Client: The target is the RNA-binding protein Hfq, from the Terrabacteria group: MARTPTNLQDAVLNQIRKGNIPVTVYLVNGVQLKGVIRAFDNFTVMLEHEGKQLMVYKHAISTVSPMRPVNYLPASANAEQRRPAPAEGPGGG

The starting design is an 86-residue minibinder: SNYAPPEVLVNPEGLTKIKSKKRLVSIIERFIDKNIGADEFMRVQFEQLIEYAKEDKLLRDALRTALKNRAGSSSAVREALRRLEQ

A model of the two together, with the target as the first chain:
Amino acid sequence: MARTPTNLQDAVLNQIRKGNIPVTVYLVNGVQLKGVIRAFDNFTVMLEHEGKQLMVYKHAISTVSPMRPVNYLPASANAEQRRPAPAEGPGGG
Amino acid sequence: SNYAPPEVLVNPEGLTKIKSKKRLVSIIERFIDKNIGADEFMRVQFEQLIEYAKEDKLLRDALRTALKNRAGSSSAVREALRRLEQ
């Protein structure tokens, strides 16, 4: 069975995205990318780097270092039915 | 309890792609050093690291080394070391 992703890690990433907090993304090959996270899902992070959007697979990332403090709040209700991460979904009526 | 903001997030799956113990120790030590006071965040990330370390000896050895080197810095680190040495 698929293991539930760490909600705290995703909560911090979501706060980084919502706050437009610049990050340095360290790749496993040693490359560093500076930019702003525009979206993410379970497998990818969309990083705006130097005006271009890059899709970066999470498995290629070793660490993410925000350039400003991330003010996340502990979720007092860790509900399983929270809205999905703000990655784009199909439009619907 | 302790809600200081994290300054570094580690991705345990990504660490399984690194084949240098020295680099892994450095990454994990920096993760600890930068997250002093964010004990709850560190505990969650350590649980993930320990899970990946079950089937990755290099990661396990690097994690053990980094945790031992930083055992004096927080109870979250000491707890993770105890769990890893189980």

Consultant: Every structure and binding outcome here comes from prediction, not measurement.

Client: The binder's R23, in helix 2, hydrogen-bonds to the backbone of target V28. What does R23Y do?

Consultant: Computed binding holds about level, so the starting design remains the parent. Tyrosine only grazes target L27, V28 and G30, and binder E7 loses a backbone hydrogen bond to target S65. The arginine's bond seems dispensable.

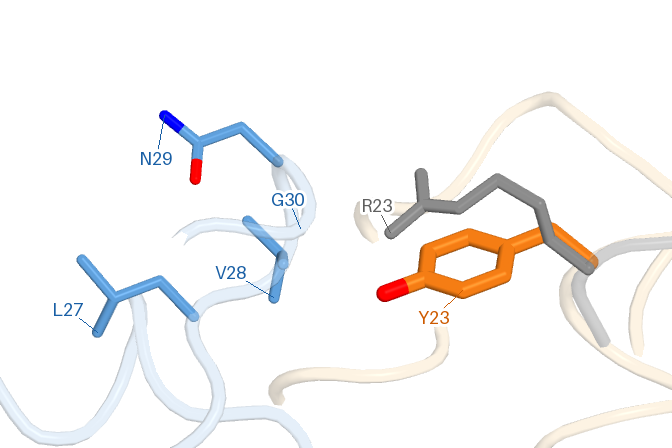
R23Y near target L27, V28, N29 and G30, with the old side chain gray, the new one orange and target residues blue. Throughout, dashed lines are the polar contacts of just the one model drawn; the text counts only contacts that most of the models share.

Client: In the binder's N-terminal loop, P5 rests on target P69 and V70, and P6 on Y72. What about P5Y+P6Y?

Consultant: The pair is expected to enhance affinity, and this mutant becomes the parent. The binder repositions: Y5 contacts target V12, P66, V70 and Y72 and pairs backbones with V70, while Y6 meets R68 and P69 and makes a backbone hydrogen bond to S65. Tyrosines offer broad rings and the backbone NH that proline lacks, which may help, though neither substitution can be credited alone.

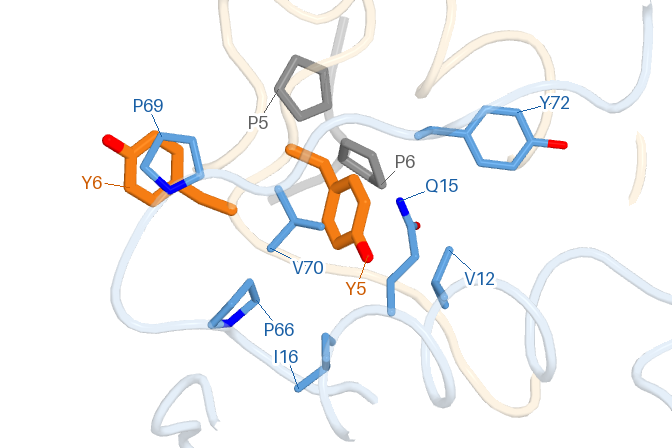
P5Y+P6Y with target V12, P66, P69, V70 and Y72.

Client: Binder I18, a loop residue, lies against target V28. How does I18V fare?

Consultant: Computed binding goes down sharply. Valine still reaches V28, so the contacts don't explain a loss this large.

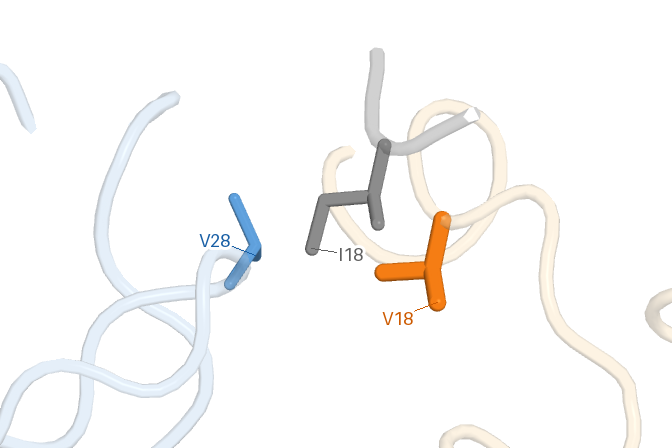
I18V beside target V28.

Client: And S1K, where the binder's first residue just brushes target N71?

Consultant: That is computed to be unfavorable. Lysine finds no lasting partner on the target, but so faint a lost contact leaves the cause unclear.

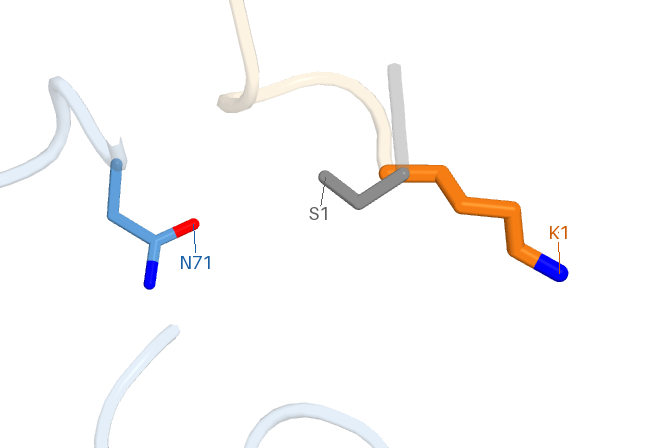
S1K near target N71.

Client: Q45, in the binder's helix 3, touches target L8. What happens with Q45N?

Consultant: Computed binding goes up, and N45 is carried forward. It sits against target Q9 and hydrogen-bonds to it, so the shorter amide may be better placed for a polar partner. The binder's N-terminal loop also rearranges, with A4 now pairing backbones with target V70, and Y3 leaving Y72 for P69 and N71.

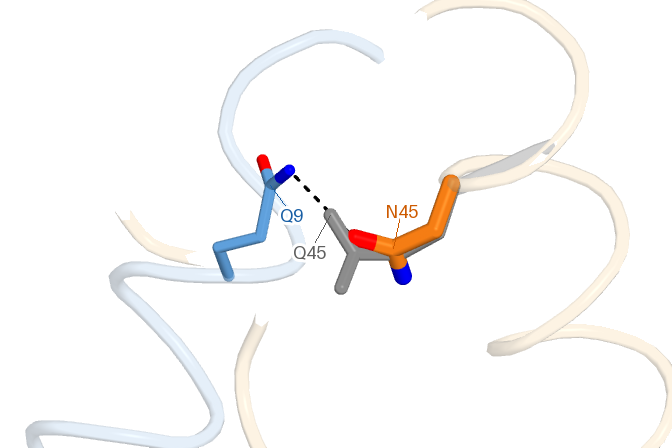
Q45N beside target Q9, with the old binder laid onto the new pose.

Client: Binder Y5 now lies along target M67, R68 and P69, and F41 in helix 3 covers L8, Q9 and V12. What of Y5H+F41L?

Consultant: This mutant is expected to reduce affinity greatly. H5 no longer reaches target M67, and L41 loses V12, although binder E40 picks up L8. Less nonpolar surface is probably buried, but this mutant alone cannot apportion the loss.

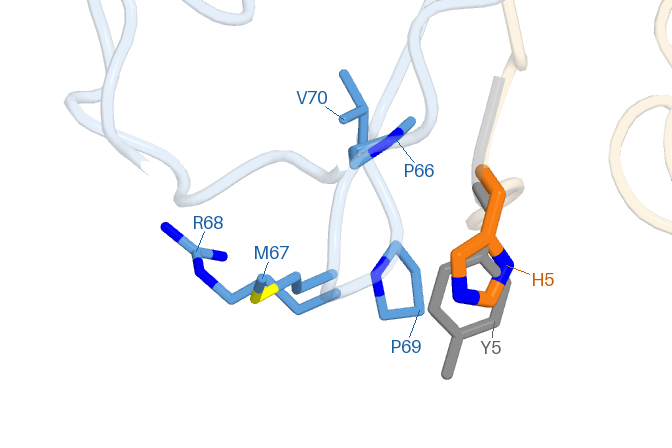
Y5H with target P66, M67, R68, P69 and V70.

Client: The binder's R30, in helix 2, leans on target Y26 and hydrogen-bonds to T63. How about R30Y?

Consultant: It is computed to be strongly unfavorable, and the binder can no longer be placed reliably. A rigid ring presumably cannot mimic arginine, which can lie along an aromatic side chain while donating a hydrogen bond from its tip.

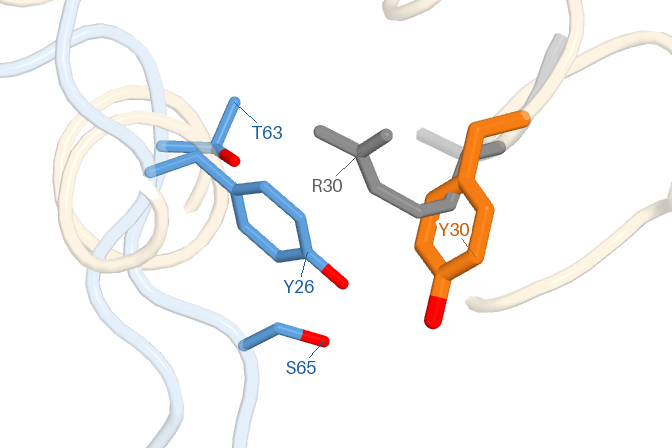
R30Y with target Y26, T63 and S65, the mutant laid onto the parent's pose.

Client: Back to binder Y5, on target M67 through P69, and F41, on L8, Q9 and V12. What does Y5F+F41L give?

Consultant: Computed binding is essentially unchanged, and the parent stays. F5 keeps those partners, while L41 retains only target L8 and binder N45 loses its bond to Q9. With L41 in both mutants, the earlier drop points to histidine. Position 5 seems to need a large, mostly nonpolar ring, with the hydroxyl optional.

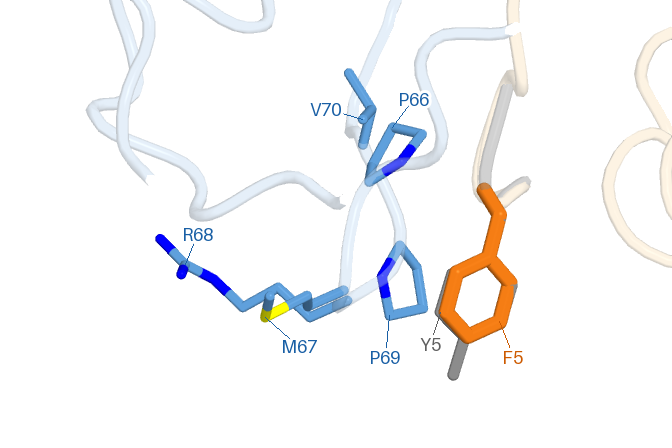
Y5F with target P66, M67, R68, P69 and V70.

Client: Y5R+R30L replaces that same binder tyrosine, along with the arginine touching target Y26 and T63. What is the result?

Consultant: Computed binding falls steeply, and no dependable complex emerges. R5 could bring positive charge near target R68, and L30 has no side-chain donor for T63. Either or both could be responsible.

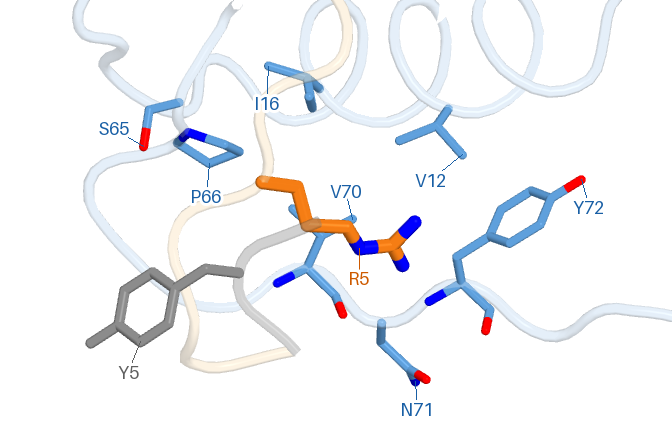
Y5R with target V12, I16, P66, V70 and Y72, the mutant laid onto the parent's pose.

Client: Y3, in the binder's N-terminal loop, contacts target P69, V70 and N71. What about Y3P?

Consultant: The substitution is computed to be favorable, giving a new parent. Proline keeps only target P69, but binder V44 and Q48 in helix 3 gain contact with target P5. A stiffer N-terminus may let the whole binder settle better, despite the smaller local footprint.

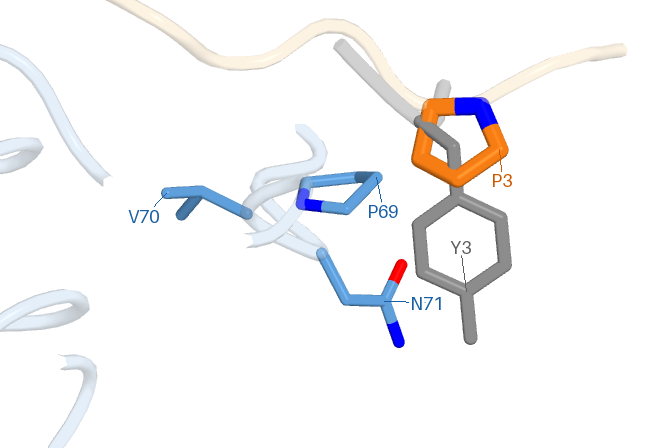
Y3P with target P69, V70 and N71.

Client: The binder's loop residue L9 makes a backbone hydrogen bond to target Q9, and L15 in helix 1 skims S62. How does L9I+L15S do?

Consultant: A large reduction in affinity is expected, with no trustworthy binding arrangement. Isoleucine's branching might distort the loop, or serine might weaken the binder's own packing. The two effects can't be separated.

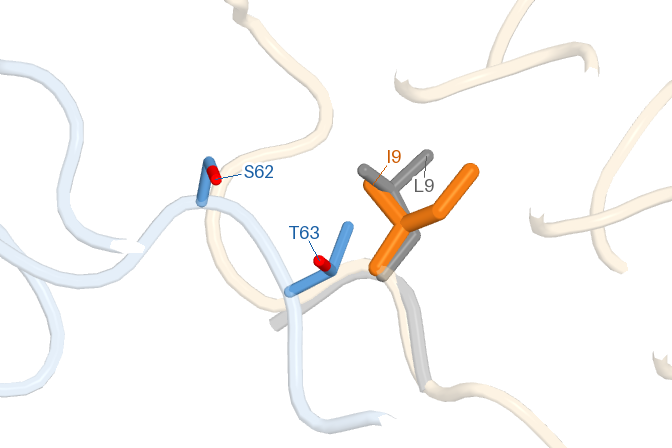
L9I near target S62 and T63.

Client: What if binder R30, still against target Y26 and bonded to T63, is changed by R30F?

Consultant: Computed binding goes far down, and the binder's placement becomes uncertain. Phenylalanine fares like tyrosine, suggesting that an aromatic neighbor for Y26 is no replacement for arginine.

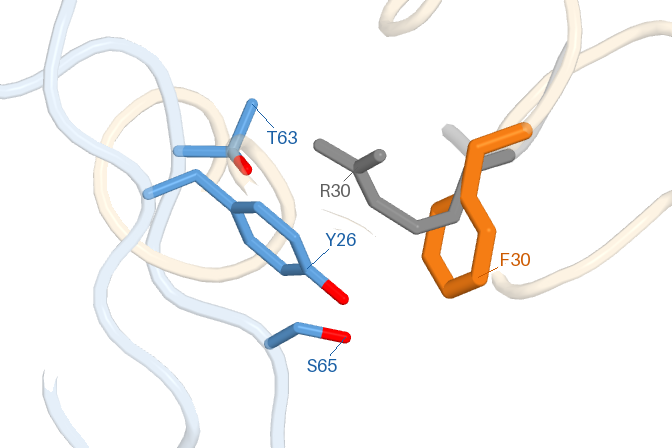
R30F with target Y26, T63 and S65, the mutant laid onto the parent's pose.

Client: K17, in the binder's helix 1, has only a glancing contact with target V28. And K17T?

Consultant: It is computed to be roughly neutral and is not kept. Threonine touches V28 just as lightly, so length and charge appear to matter little here.

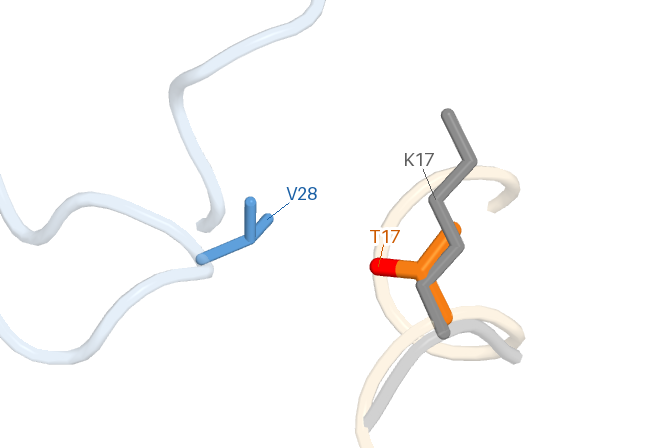
K17T near target V28.

Client: What about R30A, which trims the binder side chain that meets target Y26 and T63?

Consultant: It is expected to reduce affinity, though less severely than the rings. Alanine makes no stable contact. Binder E7 also loses its hydrogen bond to target T63, and V44 and Q48 leave target P5. Arginine probably supports the wider interface, and a gap seems easier to tolerate than an ill-fitting ring.

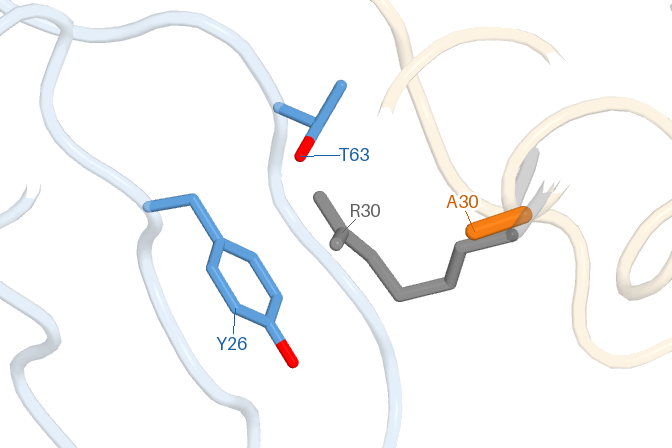
R30A with target Y26 and T63.

Client: Binder A4, in the N-terminal loop, pairs its backbone with target V70. What does A4K do?

Consultant: Computed binding drops heavily. The backbone bond survives, so the contacts offer no explanation. Like S1K, it adds positive charge near the N-terminus, but that link is only a guess.

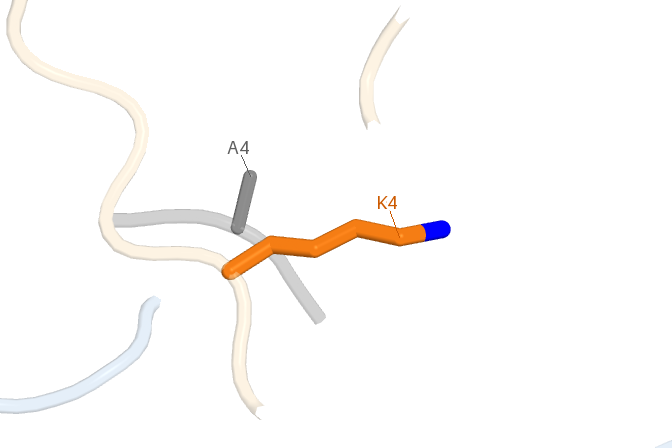
A4K, with no target residue close enough to be drawn.

Client: I36 sits in a binder loop with no consistent target partner. How does I36R fare?

Consultant: Expected affinity is about the same, and the parent stands. Arginine also stays clear of the target, which likely explains the tolerance.

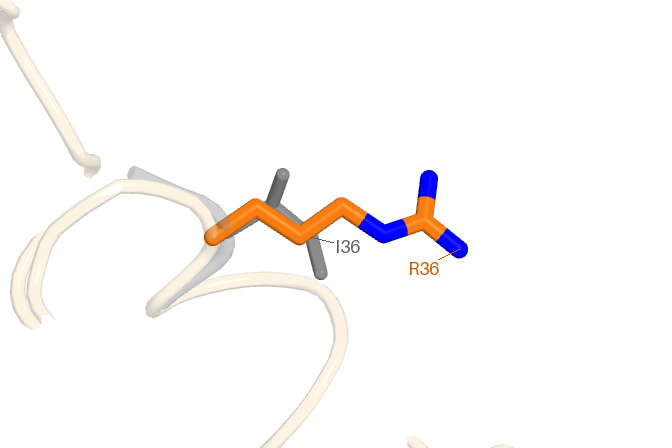
I36R, with no target residue close enough to be drawn.

Client: The binder's loop residue N11 touches target H59, hydrogen-bonds to the backbones of H59 and I61, and pairs backbones with S62. What about N11R?

Consultant: That is computed to be highly unfavorable. Arginine keeps the S62 pairing and gains a hydrogen bond to target Q9 and a salt bridge with D10, but it gives up asparagine's other bonds and approaches the like-charged K58. The binder moves, breaking its A4 pairing with target V70 and its Y5 contacts with M67 and R68. The new bonds apparently cannot make up for a short amide fitted to the target's backbone.

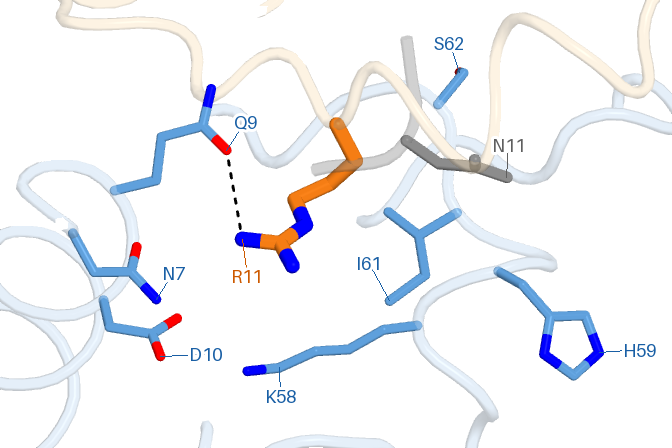
N11R with target Q9, D10, K58, H59, I61 and S62.

Client: Which design is best overall?

Consultant: The one carrying Y3P+P5Y+P6Y+Q45N. Its computed binding is far above the start's, and its interface is confidently predicted: SNPAYYEVLVNPEGLTKIKSKKRLVSIIERFIDKNIGADEFMRVNFEQLIEYAKEDKLLRDALRTALKNRAGSSSAVREALRRLEQ

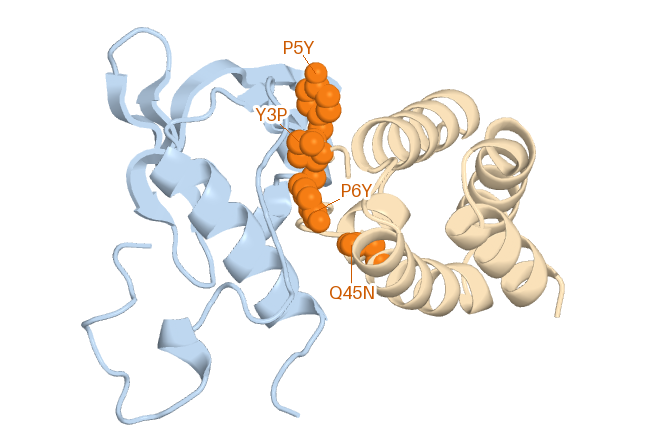
The final complex, target pale blue and binder pale orange, with side chains that differ from the start as orange spheres.

Client: So what does this target want from a binder?

Consultant: The predictions favor an extended loop that pairs its backbone with the target's: binder A4 with V70, V8 with V64, and V10 and N11 with S62. Along it they favor proline at 3, tyrosine or phenylalanine at 5 against target M67 through P69, and the short amide of N11. Binder Y6, introduced together with Y5, covers target V12, V70 and Y72, while E7 hydrogen-bonds to T63 and S65.

Beyond that loop, they favor isoleucine at 18 against target V28, arginine at 30 spanning Y26 and T63, and asparagine at 45 for Q9. Nonpolar binder residues 41 and 44 cover target L8. Positions 17, 23 and 36 tolerate the substitutions tried.

The predictions argue against lysine at 1 or 4, histidine at 5, arginine at 11, valine at 18, the L9I+L15S pair, and replacing R30, especially with an aromatic ring.